# Side-chain requirements for a minibinder against a chemotaxis protein

A long, largely helical protein surface poses a problem of fit: a binder must cover scattered nonpolar side chains while accommodating the polar and charged groups between them. Here that surface belonged to a methyl-accepting chemotaxis protein from Clostridium estertheticum, and the starting design was a 73-residue minibinder with two helices. All structures and binding outcomes were computed, not measured.

Target sequence: MHRRCYHIEEIATGSQKLVDTIDIVVNAAADAGRGFGVVSSEIKKLSQLSSESAKEVSKTLLEIQKSIIKITDVINSSSLIADSQAATEEITATLEEITASAEILAKISKME

Starting design: SLDDLLKKEADILHEAPDELLKTFNDALNDPDQDPKEVAAKLRKVLERAFERLEKTQKEIAEQIEEDIAANHQ

Each round altered the running best, initially the starting design. Residues belong to the binder unless marked as the target's.

## Round 1

Leu20→Glu and Pro35→Gln replaced a leucine lying against target Thr21, Ile22 and Val25 and a proline resting on target Gly35 and Phe36. Predicted affinity was much lower. No reliable binding geometry emerged. A carboxylate probably suited the mostly nonpolar patch poorly, although either change could have been responsible.

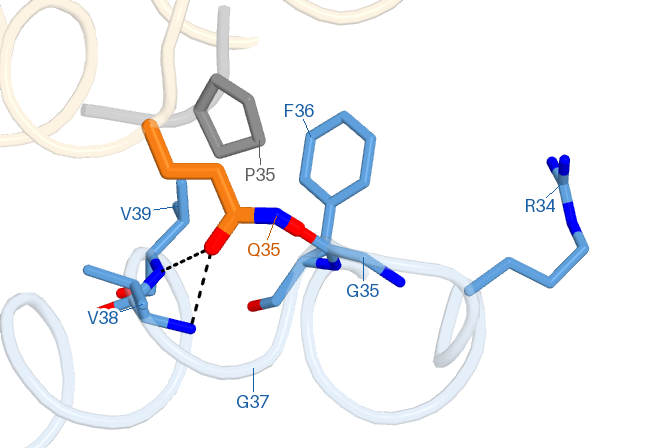
Pro35→Gln near target Gly35 and Phe36, with the old side chain gray, the new one orange and target residues blue. Throughout, dashed lines are the polar contacts of just the one model drawn; the description keeps to bonds found in a majority of the models.

## Round 2

Pro35→Gln returned with Leu2→Trp and His72→Thr. Leu2 had grazed target Arg4 and Ile68, while His72 had no consistent partner. The variant was predicted to bind worse. Trp2 settled against target Ile68, but Gln35 only brushed target Phe36, Val38 and Val39, and Asp3 lost its salt bridge to target Arg4. Looser packing at position 35 may have contributed.

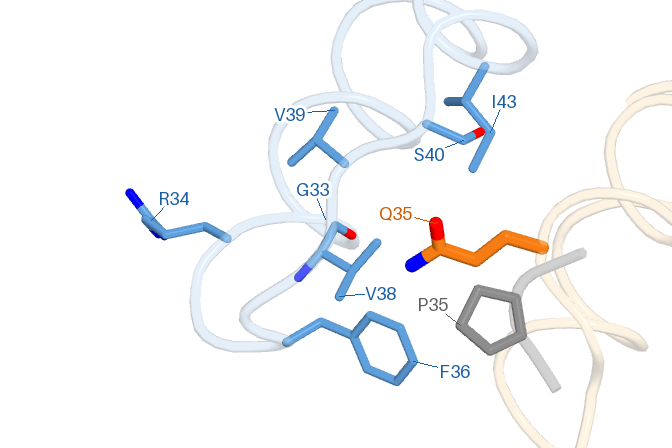
Pro35→Gln beside target Phe36, Val38 and Val39.

## Round 3

Ala27→Gln and Leu46→Asp altered residues touching target Phe36 and Ile22, respectively. The modelled interface deteriorated sharply. Asp46 hydrogen-bonded to target Ser50, Gln27 made no lasting contact, and the backbone hydrogen bonds from Leu28 and Asp30 to target Arg34 disappeared. The new polar contact apparently could not offset these losses.

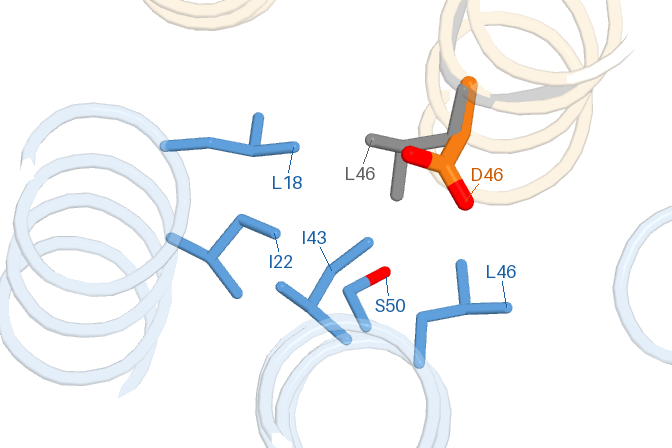
Leu46→Asp among target Ile22, Ile43, Leu46 and Ser50.

## Round 4

Leu28→Lys, Arg43→Ala and Glu47→Asp came together. Leu28 had engaged target Arg34 and Phe36, Arg43 had met target Leu46 and Glu112, and Glu47 had no regular contact. The combination was predicted to weaken binding. Lys28 disengaged, Ala43 scarcely reached target Leu46, and Phe24 and Ala27 both left target Phe36, suggesting that uncovering this ring was costly.

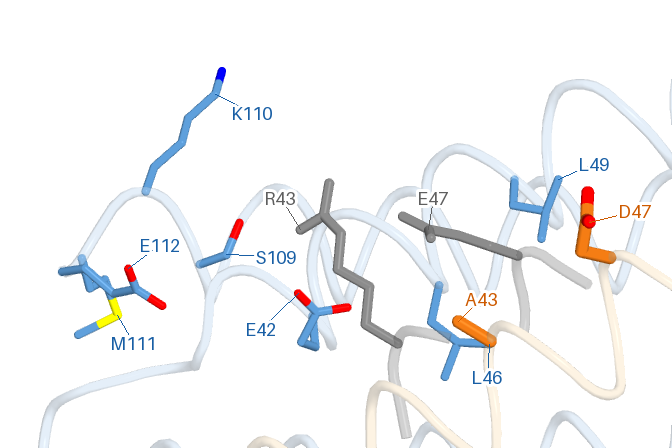
Arg43→Ala and Glu47→Asp near target Glu42, Leu46 and Glu112.

## Round 5

The changes were Leu13→Ser, Ala27→Tyr and Pro31→Ser. Leu13 had covered target Ile11 and Gly14, Ala27 had touched target Phe36, and Pro31, in the loop, had skimmed target Arg34. The design was inferior by the score. The binder shifted, Ser13 retained only target Gly14, and Tyr27 and Ser31 found no stable partners. Serine was probably too small to replace leucine's packing.

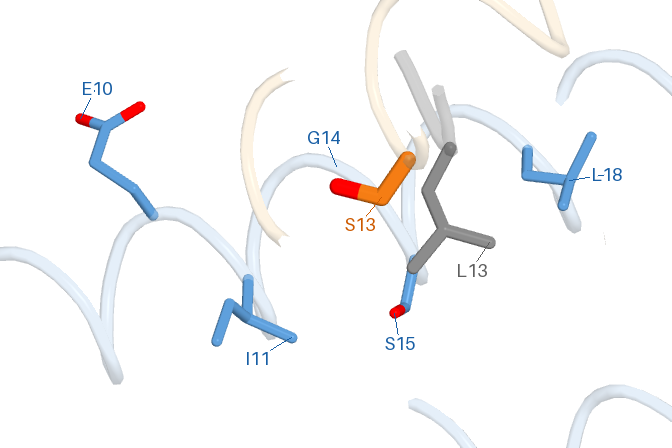
Leu13→Ser facing target Ile11 and Gly14.

## Round 6

His14→Ser and Pro17→Ala accompanied Arg43→Glu, opposite target Leu46. His14 had hydrogen-bonded to the backbone of target Glu10 and Gly14, and Pro17 had rested on target Lys17, Leu18 and Thr21. Predicted affinity was lower. Ala17 preserved the proline's contacts, but Ser14 bonded only to target Lys17, and Glu43 sat near target Glu42. Lost hydrogen bonds and charge repulsion were both plausible causes.

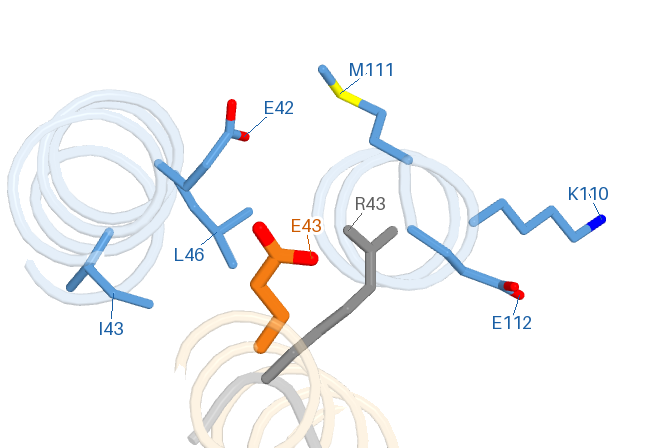
Arg43→Glu beside target Glu42 and Leu46.

## Round 7

Asp3→Gln, Leu13→Phe and Phe50→Lys affected, respectively, the salt bridge to target Arg4, packing against target Ile11 and Gly14, and contact with target Ser50. The variant was predicted to bind far worse. It could not be placed with confidence, so crowding by Phe13 and the loss of aromatic surface at position 50 remained conjectures.

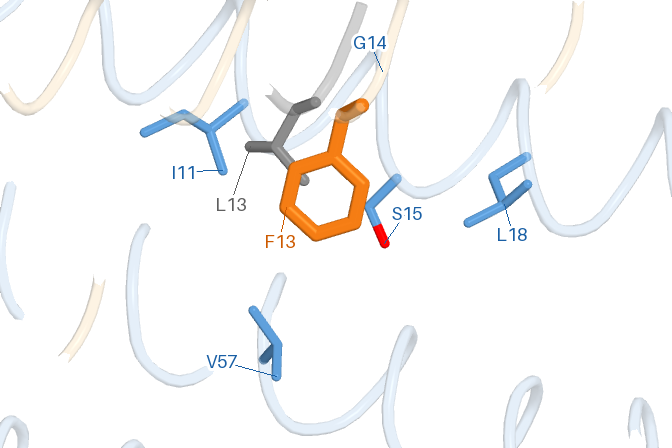
Leu13→Phe near target Ile11, Gly14 and Ser15.

## Round 8

Leu2→Ile, His14→Glu and Phe50→Leu altered a marginal contact near target Ile68, the histidine bonded to the target backbone, and the ring against target Ser50. The modelled interface deteriorated. Ile2 met target Ile68 and Leu50 reached target Leu105 and Ile108, but Glu14 merely grazed target Lys17. Unlike histidine, glutamate cannot donate hydrogen bonds to backbone carbonyls, which may have mattered.

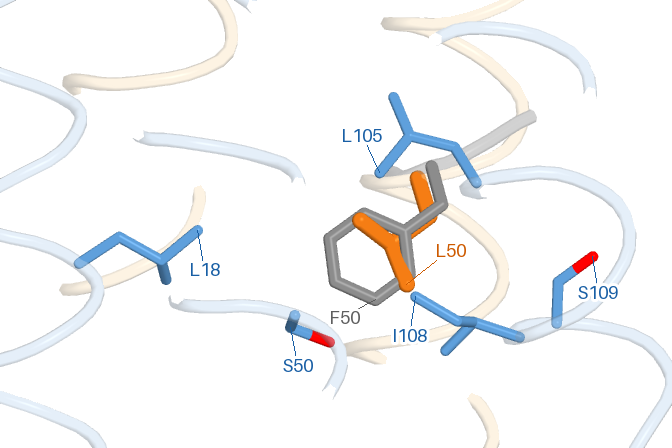
Phe50→Leu with target Ser50, Leu105 and Ile108.

## Round 9

Phe24→Tyr modified a ring nestled among target Val25, Ala28, Ala29 and Phe36, alongside Leu2→Pro near target Arg4 and Arg43→Gln at target Leu46. Predicted affinity fell steeply. No dependable arrangement of the complex was found. An added hydroxyl may have been unwelcome in that nonpolar cluster, but its effect was not isolated.

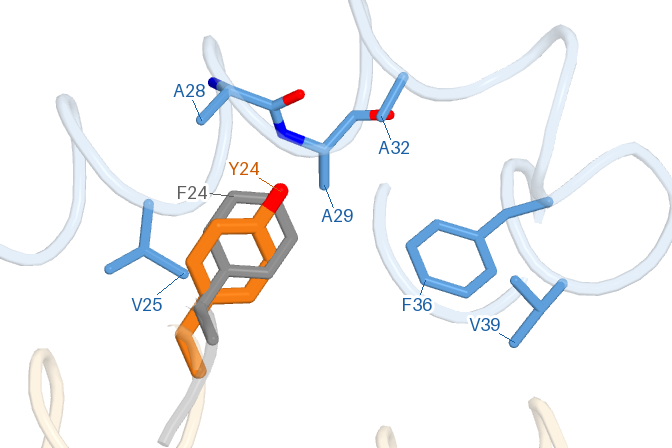
Phe24→Tyr among target Val25, Ala28, Ala29 and Phe36.

## Round 10

Asp3→Gln, Ala27→Tyr and Arg43→Lys revisited residues facing target Arg4, Phe36 and Leu46, respectively. The result was far inferior by the score. Tyr27 engaged target Arg34 and Phe36 while Leu28 lost both, suggesting that the larger ring displaced its neighbour. Lys43 added a hydrogen bond to the backbone of target Met111, and Gln3 formed no salt bridge.

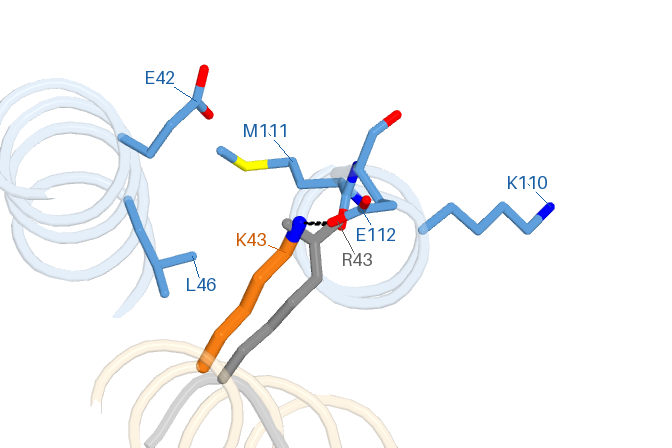
Arg43→Lys near target Leu46, Met111 and Glu112.

## Round 11

Gln57→Arg, Ile68→Glu and Asn71→Trp lay toward the end of the second helix. Gln57 had touched target Val57, Ile68 had touched target Ile91, and Asn71 had lacked a steady partner. Predicted affinity was higher, and this design became the running best.

Arg57 lay against target Glu56, Glu68 formed a hydrogen bond to target Ser67 and a salt bridge to target Lys70, and Trp71 covered target Ile71 and Ile75. Phe50 and Ile60 also gained packing. Charge pairing and nonpolar burial probably secured this end together, though no single change could be credited.

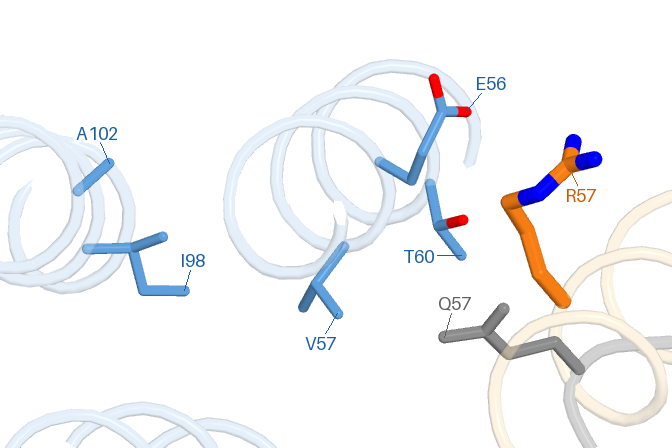
Gln57→Arg beside target Glu56, Val57 and Thr60.

## Round 12

Leu21→Gln replaced a residue now only lightly touching target Thr21, Ile24 and Val25, and Ala39→Ile enlarged one set against target Val39 and Glu42. The pair was predicted to weaken binding. Gln21 stayed peripheral, whereas Ile39 reached target Phe36 as Ala27 and Leu28 lost it. The branched side chain may have disturbed an already close fit.

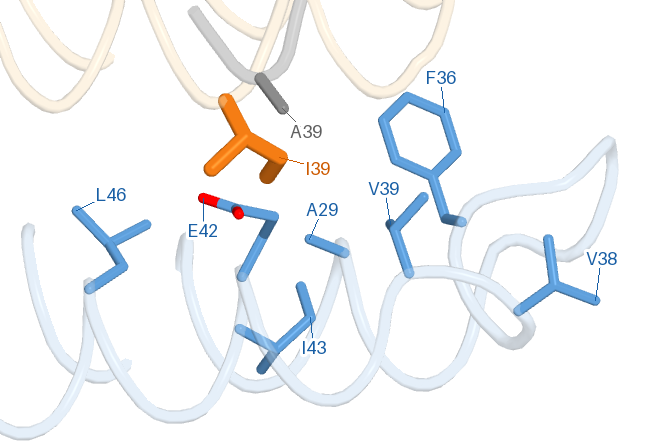
Ala39→Ile near target Phe36, Val39 and Glu42.

## Round 13

Asp3→Gly removed the side chain paired with target Arg4, and Leu53→Glu replaced one that scarcely reached target Ser53. The modelled interface improved, and both changes joined the running best. Glu53 hydrogen-bonded to target Ser53, Gly3 only brushed target His7, and His14 lost a hydrogen bond to target Glu10. A polar partner may have suited the serine better, and the Asp3 salt bridge appeared dispensable in this combination.

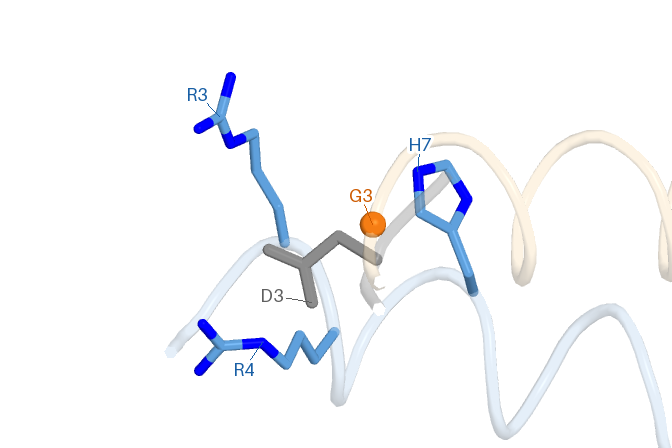
Asp3→Gly beside target Arg4 and His7.

## Round 14

Leu13→Lys altered the residue covering target Ile11, Gly14 and Ser15, while Arg57→Ser shortened the one spanning target Glu56, Val57 and Thr60. The design was predicted to bind much worse. Lys13 hydrogen-bonded to target Ser15 and Ser53 but left target Ile11, Ser57 kept only faint contacts, and Glu68 lost its salt bridge. These losses seemingly outweighed the new hydrogen bonds.

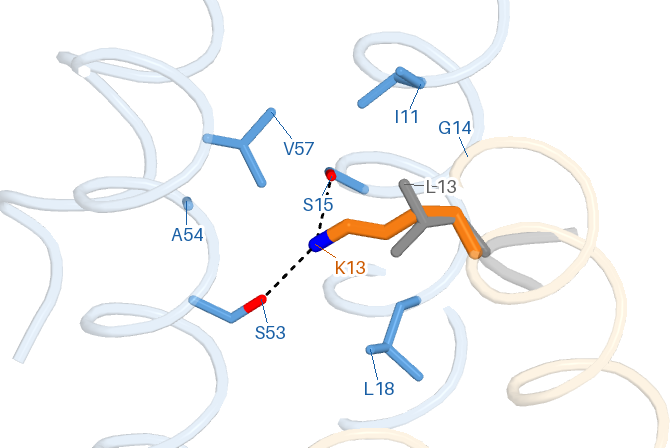
Leu13→Lys with target Ile11, Ser15 and Ser53.

## Round 15

Leu42→Val, Phe50→Trp and Ile64→Thr were spread along the second helix. Leu42 had met target Ile43, Phe50 had covered target Leu49, Ser50 and Ser53, and Ile64 had faced the target's own Ile64. Predicted affinity was lower. Val42 kept its partner, but Trp50 lost target Ser50 and Thr64 made only glancing contacts, suggesting a less snug fit.

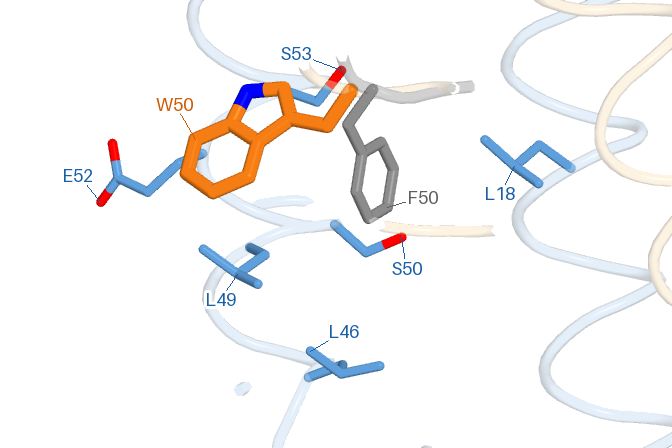
Phe50→Trp against target Leu49, Ser50 and Ser53.

## Round 16

Pro31→Ala, Pro35→Ala and His72→Arg were combined. Pro35 had rested on target Gly35 and Phe36, while Pro31 and His72 had skimmed target Arg34 and Val74, respectively. The changes were predicted to weaken binding greatly. No trustworthy placement was obtained, leaving no contacts to explain the result, though the prolines may have helped shape the turn between the helices.

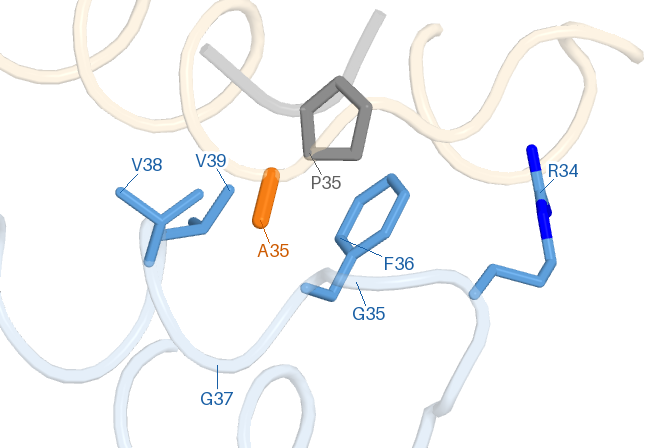
Pro35→Ala near target Gly35 and Phe36, with the variant superimposed on the running best's pose.

## The final design and what the predictions favored

The overall best came from round 13 and carried Asp3→Gly, Leu53→Glu, Gln57→Arg, Ile68→Glu and Asn71→Trp. It was predicted to bind far better than the starting design, with a confidently modelled interface.

Final design: SLGDLLKKEADILHEAPDELLKTFNDALNDPDQDPKEVAAKLRKVLERAFEREEKTRKEIAEQIEEDEAAWHQ

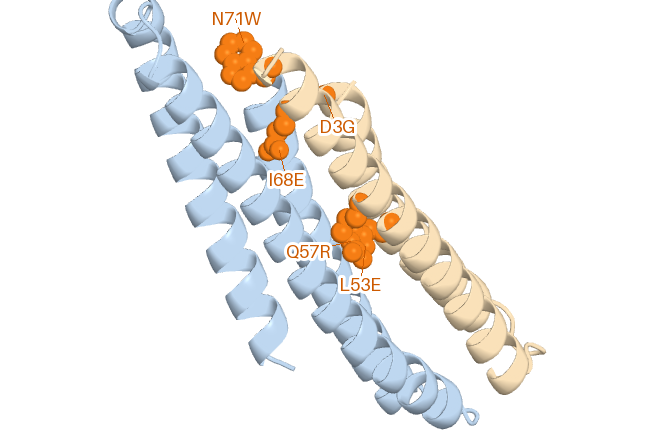
The final complex, with the target pale blue, the binder pale orange and side chains that differ from the start as orange spheres.

Because changes always came in groups, preferences at single positions remained inferences. On the first helix, the predictions favored aliphatic Leu13 and Leu20 against target Ile11, Ile22 and Val25, with His14 donating hydrogen bonds to the target backbone. Around target Phe36, they favored nonpolar Phe24 and Leu28, small Ala27 and Ala39, and rigid Pro35.

Along the second helix, they favored hydrophobic Leu46, Phe50, Ile64 and Trp71, interspersed with matched polar side chains: Arg43 at target Glu42, Glu53 at target Ser53, the long Arg57 across target Glu56 and Val57, and Glu68 at target Ser67 and Lys70. The predictions argued against putting charge into nonpolar patches, setting an acid beside target Glu42, removing the prolines near the turn, or crowding target Phe36.